# Editing a minibinder against a bacterial GIY-YIG domain-containing protein

Target, a bacterial GIY-YIG domain-containing protein: MHYVYILKSEKDNRLYIGYSSDLKNRIKDHNEGLVGATKHRRPLELIYYEAYNDKKLAREREIQLKKFGSSYQGLIKRLKLK

Starting binder: QRYIVVVVLKNKENLSAEDYEFLEELTREALRAVENLTPEEAEEEVRRLMERYGRRRSRLGIRIVEQ

Modelled complex:
């Protein structure tokens, strides 16, 4: 399975969007400081993910969400996040 | 054919290892359901799965999307 996930930083209350095929271990890596983009933003909380059978679709979804455009804004409204 | 399972908003608690195992199993079952059923049937099956696996402190939403 292929996951597109969103973490919330407890330090800055901002979101992080990522991809992984192993959600548990990836979140562990984030909170152990092994991911450069988030090591200074720890701790991080998993608040949302999507799962796909196709890696290409998951990667495309990650790219769309990372544009922070209408797809992202629509998702944030449904999740009632800022 | 593609499938989206939208899961889990927890505001105040970190997920345990047991929570991840539960989420993985729920997600696998939901993806299997969407592969074998029409969109309407798959949504109903996902709803039943969520009721069976319901968590008091989790807010779960699962949606099926085809492109």
């Amino acid at each position: 399975m292929h996951y597109v996930y969103i973490l919330k930083s407890e330090k800055d209350n901002r979101l992080y969007i990522g991809y992984s095929s192993d959600l548990k271990n990836r979140i562990k890596d984030h909170n152990e400081g092994l991911v450069g983009a988030t090591k200074h933003r720890r701790p991080l909380e998993l608040i949302y993910y999507e799962a796909y059978n196709d890696k290409k679709l998951a990667r495309e979804r990650e790219i769309q969400l990372k544009k922070f455009g209408s797809s992202y804004q629509g998702l944030i409204k449904r999740l009632k996040l800022k | 054919q593609r499938y989206i399972v939208v899961v889990v908003l927890k505001n105040k608690e970190n997920l345990s290892a047991e929570d991840y195992e539960f989420l993985e199993e729920l997600t696998r079952e939901a993806l299997r359901a969407v592969e074998n059923l029409t969109p309407e049937e798959a949504e109903e099956e996902v709803r039943r799965l969520m009721e069976r696996y319901g968590r008091r402190r989790s807010r779960l939403g699962i949606r099926i999307v085809e492109q």

However plausible, all structures and binding effects here are computed, not measured.

## The loop, first strand and first helix

Problem: Characterise the binding outcome of the binder edits p.Lys12His, p.Asn14Arg and p.Ala17Glu.

Solution: Improved predicted binding. His12 hydrogen-bonds to target Glu45, which lysine only grazed, and Glu17 gains a salt bridge to target Lys24. Either may help, while Arg14 finds no lasting partner. This mutant becomes the template, the best design so far, on which new edits are made.

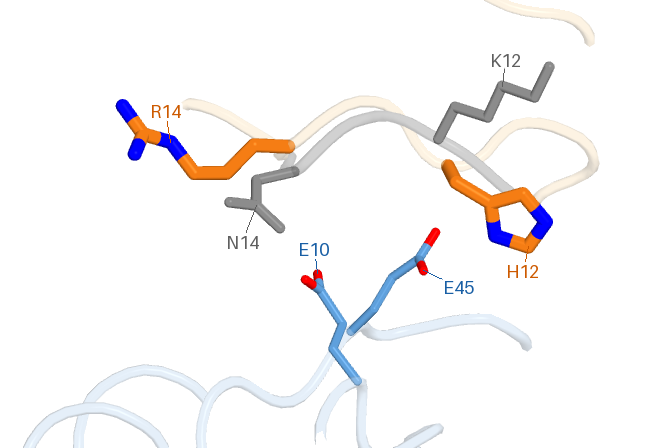
p.Lys12His and p.Asn14Arg beside target Glu10 and Glu45, with old side chains gray, new ones orange and target residues blue. Each close-up shows one of several predicted models, with close polar atoms joined by dashes; the text goes by what most predictions agree on, which may be fewer bonds.

Problem: By your best estimate, do p.Val7Ser, p.Asn11Ser and p.Tyr20Lys strengthen, weaken or preserve binding?

Solution: They greatly weaken it, by this estimate, and the mutant cannot be placed reliably. In the template, Val7 rests on target Tyr49, and Tyr20 on target Lys24 and Ile27. Serine and lysine probably sacrifice that nonpolar packing.

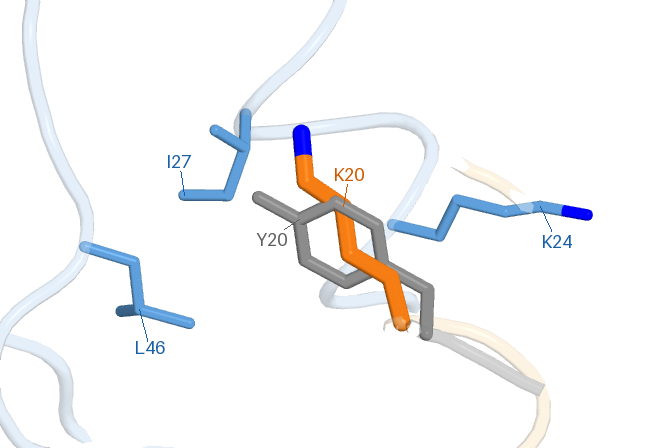
p.Tyr20Lys, laid onto the template's pose, near target Lys24, Ile27 and Leu46.

Problem: Do p.Glu13Arg, p.Glu17Gln and p.Gln67Arg compromise binding relative to the template?

Solution: No, predicted binding roughly matches, and the template stays. Arg13 gains a backbone hydrogen bond to target Glu45, but Gln17 gives up the salt bridge and Arg67 nears the like-charged target Arg61. These effects may cancel.

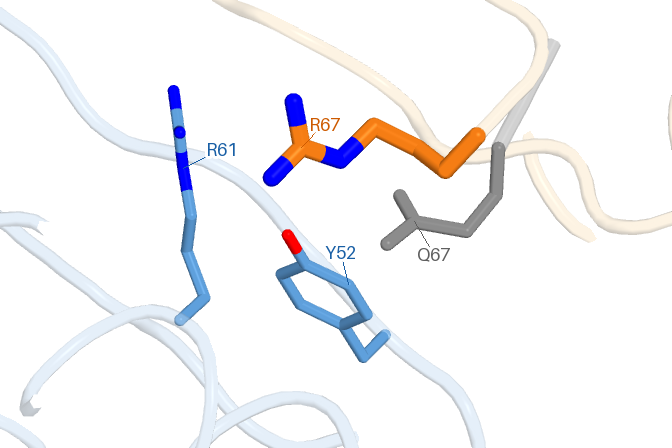
p.Gln67Arg near target Tyr52 and Arg61.

Problem: If we make p.Ile4Met, p.Val5Tyr and p.Val8Trp, do we lose affinity?

Solution: Yes, predicted affinity falls. The edited positions keep their partners, including target Tyr48 and Leu79 for Trp8, so their contacts explain little. Losing β-branched side chains, which favor strands, may matter.

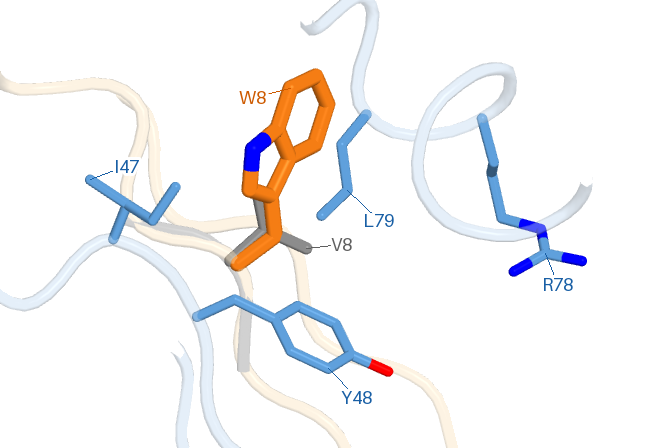
p.Val8Trp beside target Ile47, Tyr48, Arg78 and Leu79.

Problem: Characterise the binding outcome of p.Val7Thr, p.Leu15Phe and p.Leu23Phe.

Solution: Impaired predicted binding. Thr7 touches target Leu79 but loses valine's backbone pairing and packing with target Tyr49. Phe15 only brushes target Leu46, where leucine packed. Either loss could be responsible, while binder Phe23 keeps the old contacts.

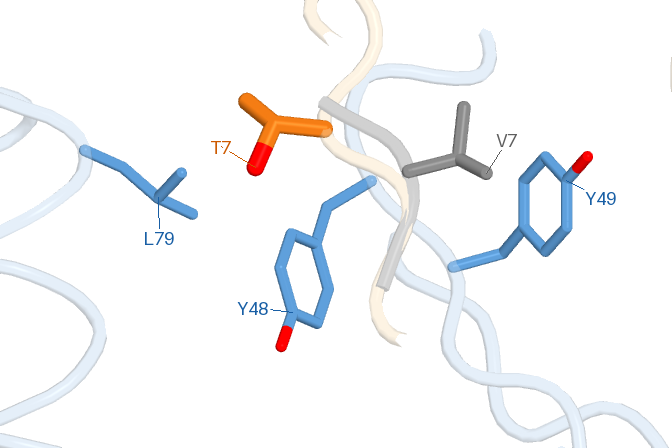
p.Val7Thr with target Tyr48, Tyr49 and Leu79.

Problem: Would you estimate that p.Leu9Ala, p.Glu24Val and p.Gln67His strengthen, weaken or preserve binding?

Solution: They weaken it sharply, by this estimate. Leu9 lies against target Leu46 and Ile47 and pairs with the latter's backbone, whereas alanine holds neither. That is the likeliest cause, since the other edited residues hardly reached the target.

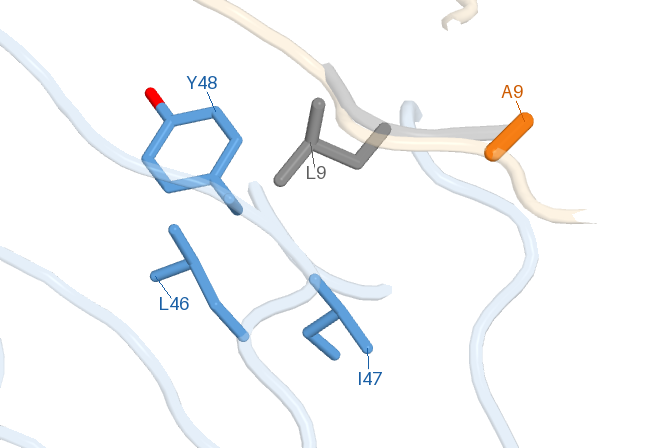
p.Leu9Ala beside target Leu46, Ile47 and Tyr48.

Problem: Do p.Leu9Gln and p.Glu35Tyr compromise binding relative to the template?

Solution: Yes, severely, in the prediction, and no dependable bound arrangement emerges. Polar glutamine probably suits Leu9's hydrophobic site poorly, though replacing Glu35, which hydrogen-bonds to target Asn53, may contribute.

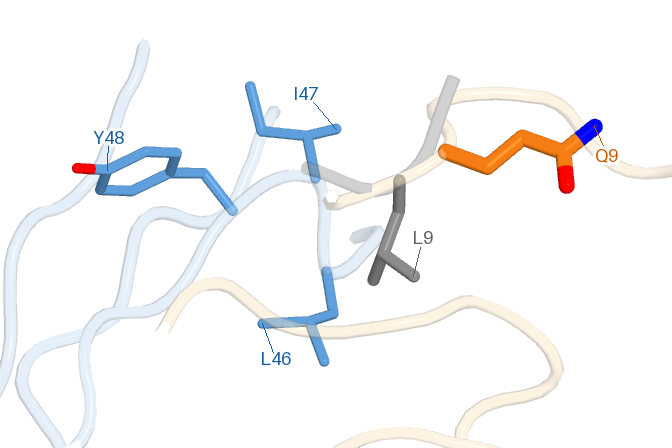
p.Leu9Gln, laid onto the template's pose, beside target Leu46, Ile47 and Tyr48.

## Around target Ala51 and Tyr52

Problem: If we make p.Leu31Phe and p.Val65Glu, do we lose affinity?

Solution: No, we gain predicted affinity, and this mutant becomes the template. Phe31 keeps leucine's contacts with target Met1, Ala51 and Asn53, and its broader ring also reaches target Tyr52. Glu65 brings a complementary charge just within reach of target Arg78. Both may contribute.

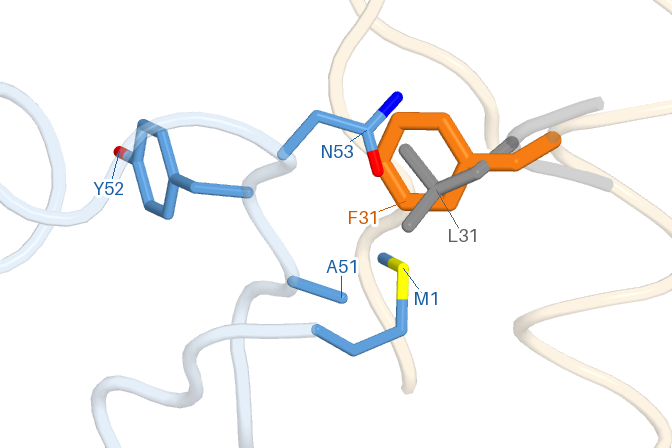
p.Leu31Phe among target Met1, Ala51, Tyr52 and Asn53.

Problem: Characterise the binding outcome of p.Leu9Gly and p.Arg63Tyr.

Solution: Impaired predicted binding. Gly9 lets go of target Leu46 and Ile47, and target Ala51 pairs with binder Ile4 instead of Val5, suggesting that the strand slips. Removing Arg63's positive charge from beside target Arg78 apparently cannot compensate.

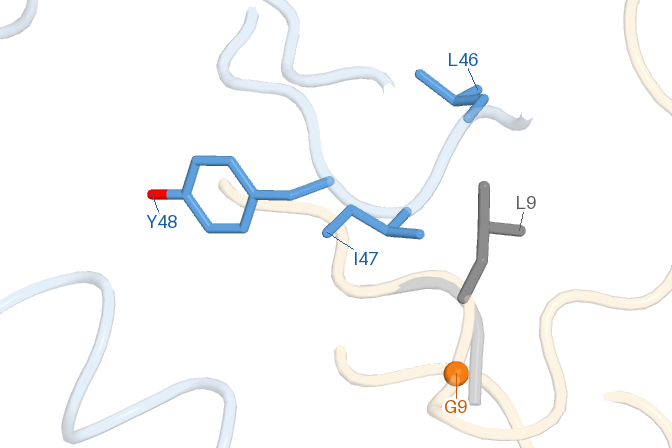
p.Leu9Gly beside target Leu46, Ile47 and Tyr48.

Problem: What is your best estimate: do p.Ile4Val and p.Glu45Arg strengthen, weaken or preserve binding?

Solution: They strengthen it, by this estimate, and both enter the template. Smaller but still β-branched, Val4 keeps target Tyr52 and adds target Glu50, perhaps fitting more snugly. Binder position 45 has no stable target contact before or after, though it could act indirectly.

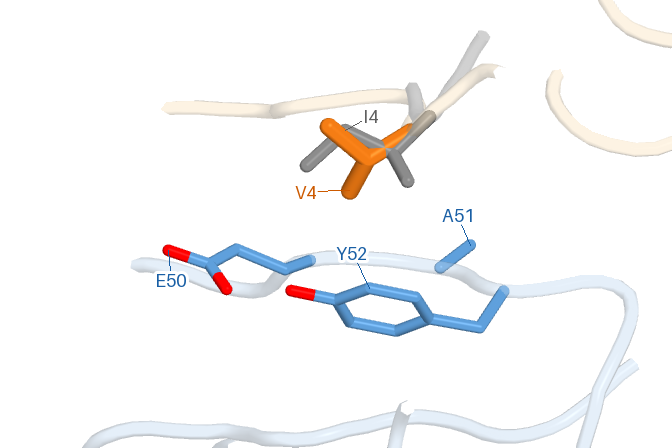
p.Ile4Val against target Glu50, Ala51 and Tyr52.

Problem: Do p.Tyr3Asp and p.Val6Ile compromise binding relative to the template?

Solution: Yes, predicted binding suffers greatly. The local contacts do not explain it: Asp3 gains target Leu57, while Ile6 keeps target Tyr48 and adds target Glu50. Farther away, binder Glu21 and Glu24 lose their packing.

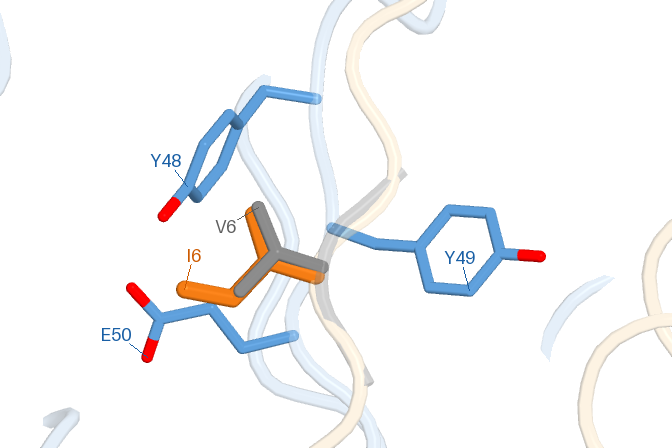
p.Val6Ile with target Tyr48, Tyr49 and Glu50.

## The helix face and adjoining loop

Problem: If we make p.Val4Thr and p.Glu24His, do we lose affinity?

Solution: No, predicted affinity is about level, and the template stays. Thr4, shaped like valine, keeps its partners. His24 escapes the like charge of target Asp22 and trades backbone bonds at target Leu23 and Lys24 for contacts with target Met1 and Tyr3, seemingly an even exchange.

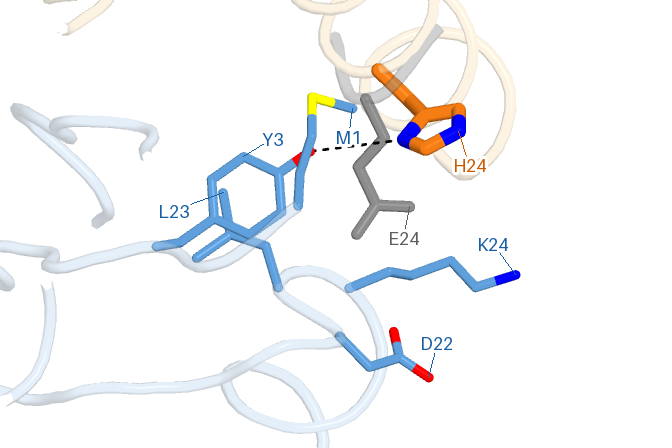
p.Glu24His among target Met1, Tyr3, Asp22, Leu23 and Lys24.

Problem: Characterise the binding outcome of p.Glu24His, p.Arg28Glu and p.Phe31Asp.

Solution: Greatly impaired predicted binding. Asp31 retains target Met1 but loses the ring's contacts with target Ala51, Tyr52 and Asn53. This is the likeliest cause, as His24 was tolerated earlier and position 28 only skims target Met1 either way.

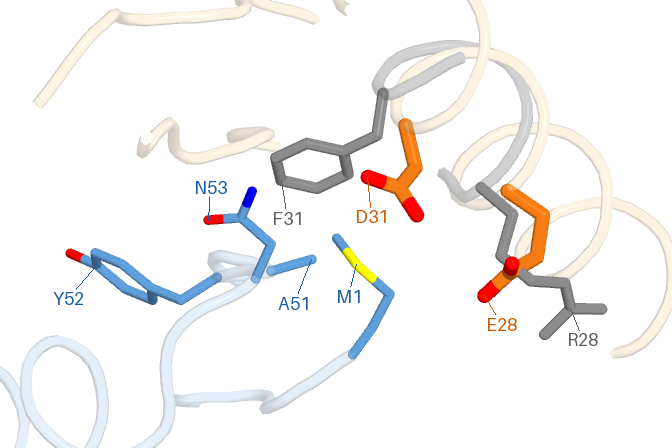
p.Phe31Asp and p.Arg28Glu near target Met1, Ala51, Tyr52 and Asn53.

Problem: Do you expect p.Arg2Asn, p.Glu17Arg and p.Gln67Asn to strengthen, weaken or preserve binding?

Solution: They roughly preserve it, by this estimate, and are not kept. Arg17 swaps a salt bridge with target Lys28 for a hydrogen bond to target Asn25, beside the like-charged target Lys24. Both binder ends also lose packing, so these peripheral contacts seem negotiable.

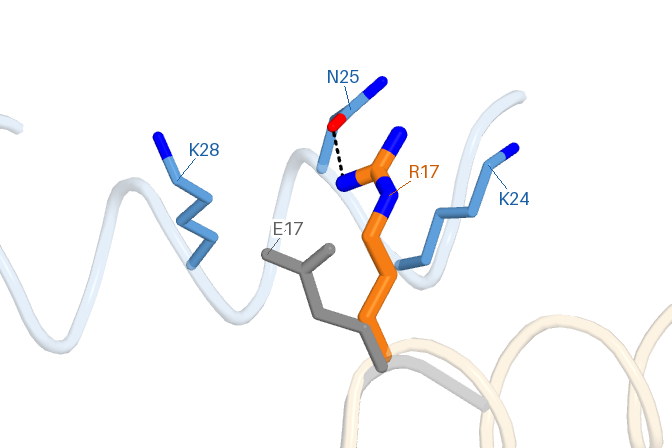
p.Glu17Arg near target Lys24, Asn25 and Lys28.

Problem: Do p.His12Met, p.Glu13Arg and p.Asp19Glu compromise binding relative to the template?

Solution: No, this is a predicted improvement and the new template. Where Glu13 made little contact, Arg13 forms salt bridges with target Glu10 and Glu45, and binder Arg14 now pairs with the former too. Met12 keeps the backbone bond to target Glu45, and Glu19 stays unengaged. Charge matching plausibly helps, though Arg13 brought no net gain alongside different edits earlier.

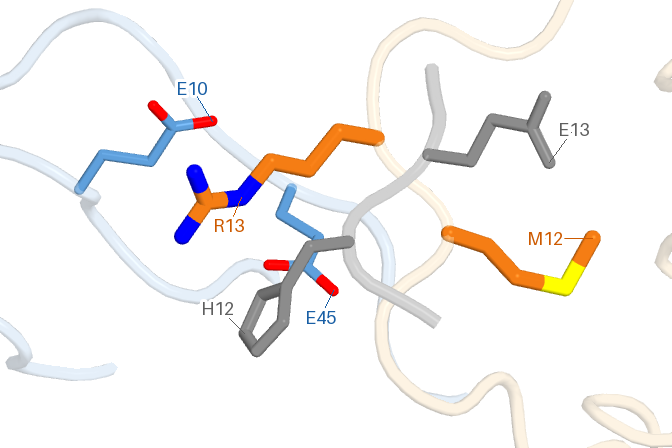
p.His12Met and p.Glu13Arg beside target Glu10 and Glu45, with the old binder laid onto the new pose.

## Around target Tyr49 and Leu23

Problem: If we make p.Val7Ala and p.Glu17Asp, do we lose affinity?

Solution: Yes, predicted affinity falls. Ala7 still pairs with and touches target Tyr49, and Asp17 gains a salt bridge to target Lys28. Alanine may simply bury less surface, and binder Arg2 also loses its salt bridge to target Asp54.

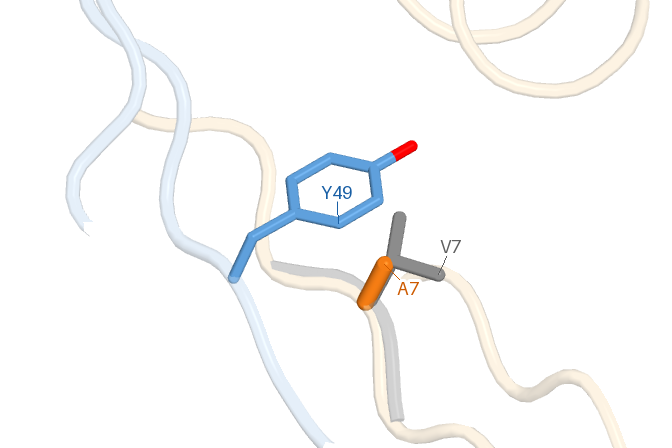
p.Val7Ala against target Tyr49.

Problem: Characterise the binding outcome of p.Val6His, p.Val7Arg and p.Glu65Asp.

Solution: Greatly impaired predicted binding, with no trustworthy model of the complex. Bulky polar residues probably disrupt the valines' fit against target Tyr48 and Tyr49. Shortening Glu65 may also strain its salt bridge to target Arg78.

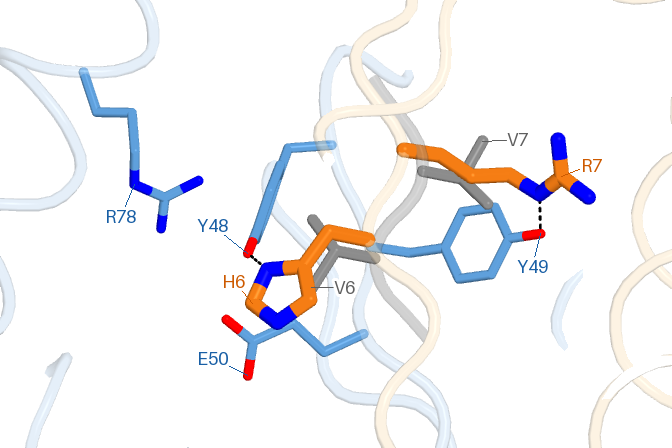
p.Val7Arg and p.Val6His with target Tyr48, Tyr49, Glu50 and Arg78.

Problem: By your best estimate, do p.Asn11Tyr and p.Glu24Tyr strengthen, weaken or preserve binding?

Solution: They weaken it, by this estimate. Tyr24 gains packing against target Tyr3 and Leu23, but Tyr11 loses the backbone bond to target Glu45. Salt bridges from binder Arg13 to target Glu45 and binder Arg14 to target Glu10 also vanish, suggesting a disturbed loop.

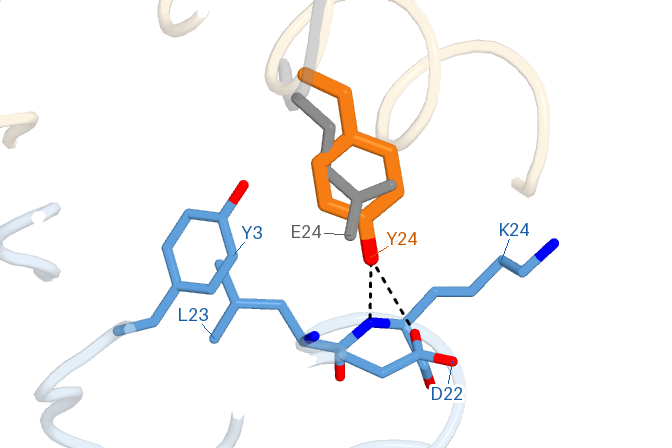
p.Glu24Tyr among target Tyr3, Asp22, Leu23 and Lys24.

## The whole interface

The best design is the template completed by p.His12Met, p.Glu13Arg and p.Asp19Glu, and it is predicted to bind far better than the start.

Final binder: QRYVVVVVLKNMRRLSEEEYEFLEELTREAFRAVENLTPEEAEERVRRLMERYGRRRSRLGIRIEEQ

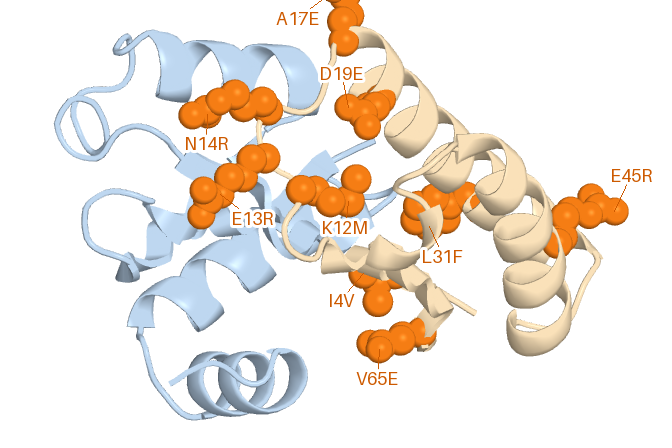
The final complex, with the target pale blue, the binder pale orange and side chains that differ from the start as orange spheres.

The predictions favor a binder strand whose positions 5, 7 and 9 pair with the backbone of target Ala51, Tyr49 and Ile47, with compact valines at 4 to 8 and leucine at 9. On the binder helix, they favor aromatic rings: Tyr20 against target Lys24, Ile27 and Leu46, and Phe31 against target Met1 and Ala51 to Asn53. In the loop, they favor keeping Asn11 and offering arginines at 13 and 14 to the acidic patch of target Glu10 and Glu45.

Binder position 17 and the chain ends appear more forgiving. The changes to avoid, though each was tested only alongside other edits, are smaller or polar residues at 7 and 9, extra bulk along the strand, and charges in place of the rings at 20 and 31.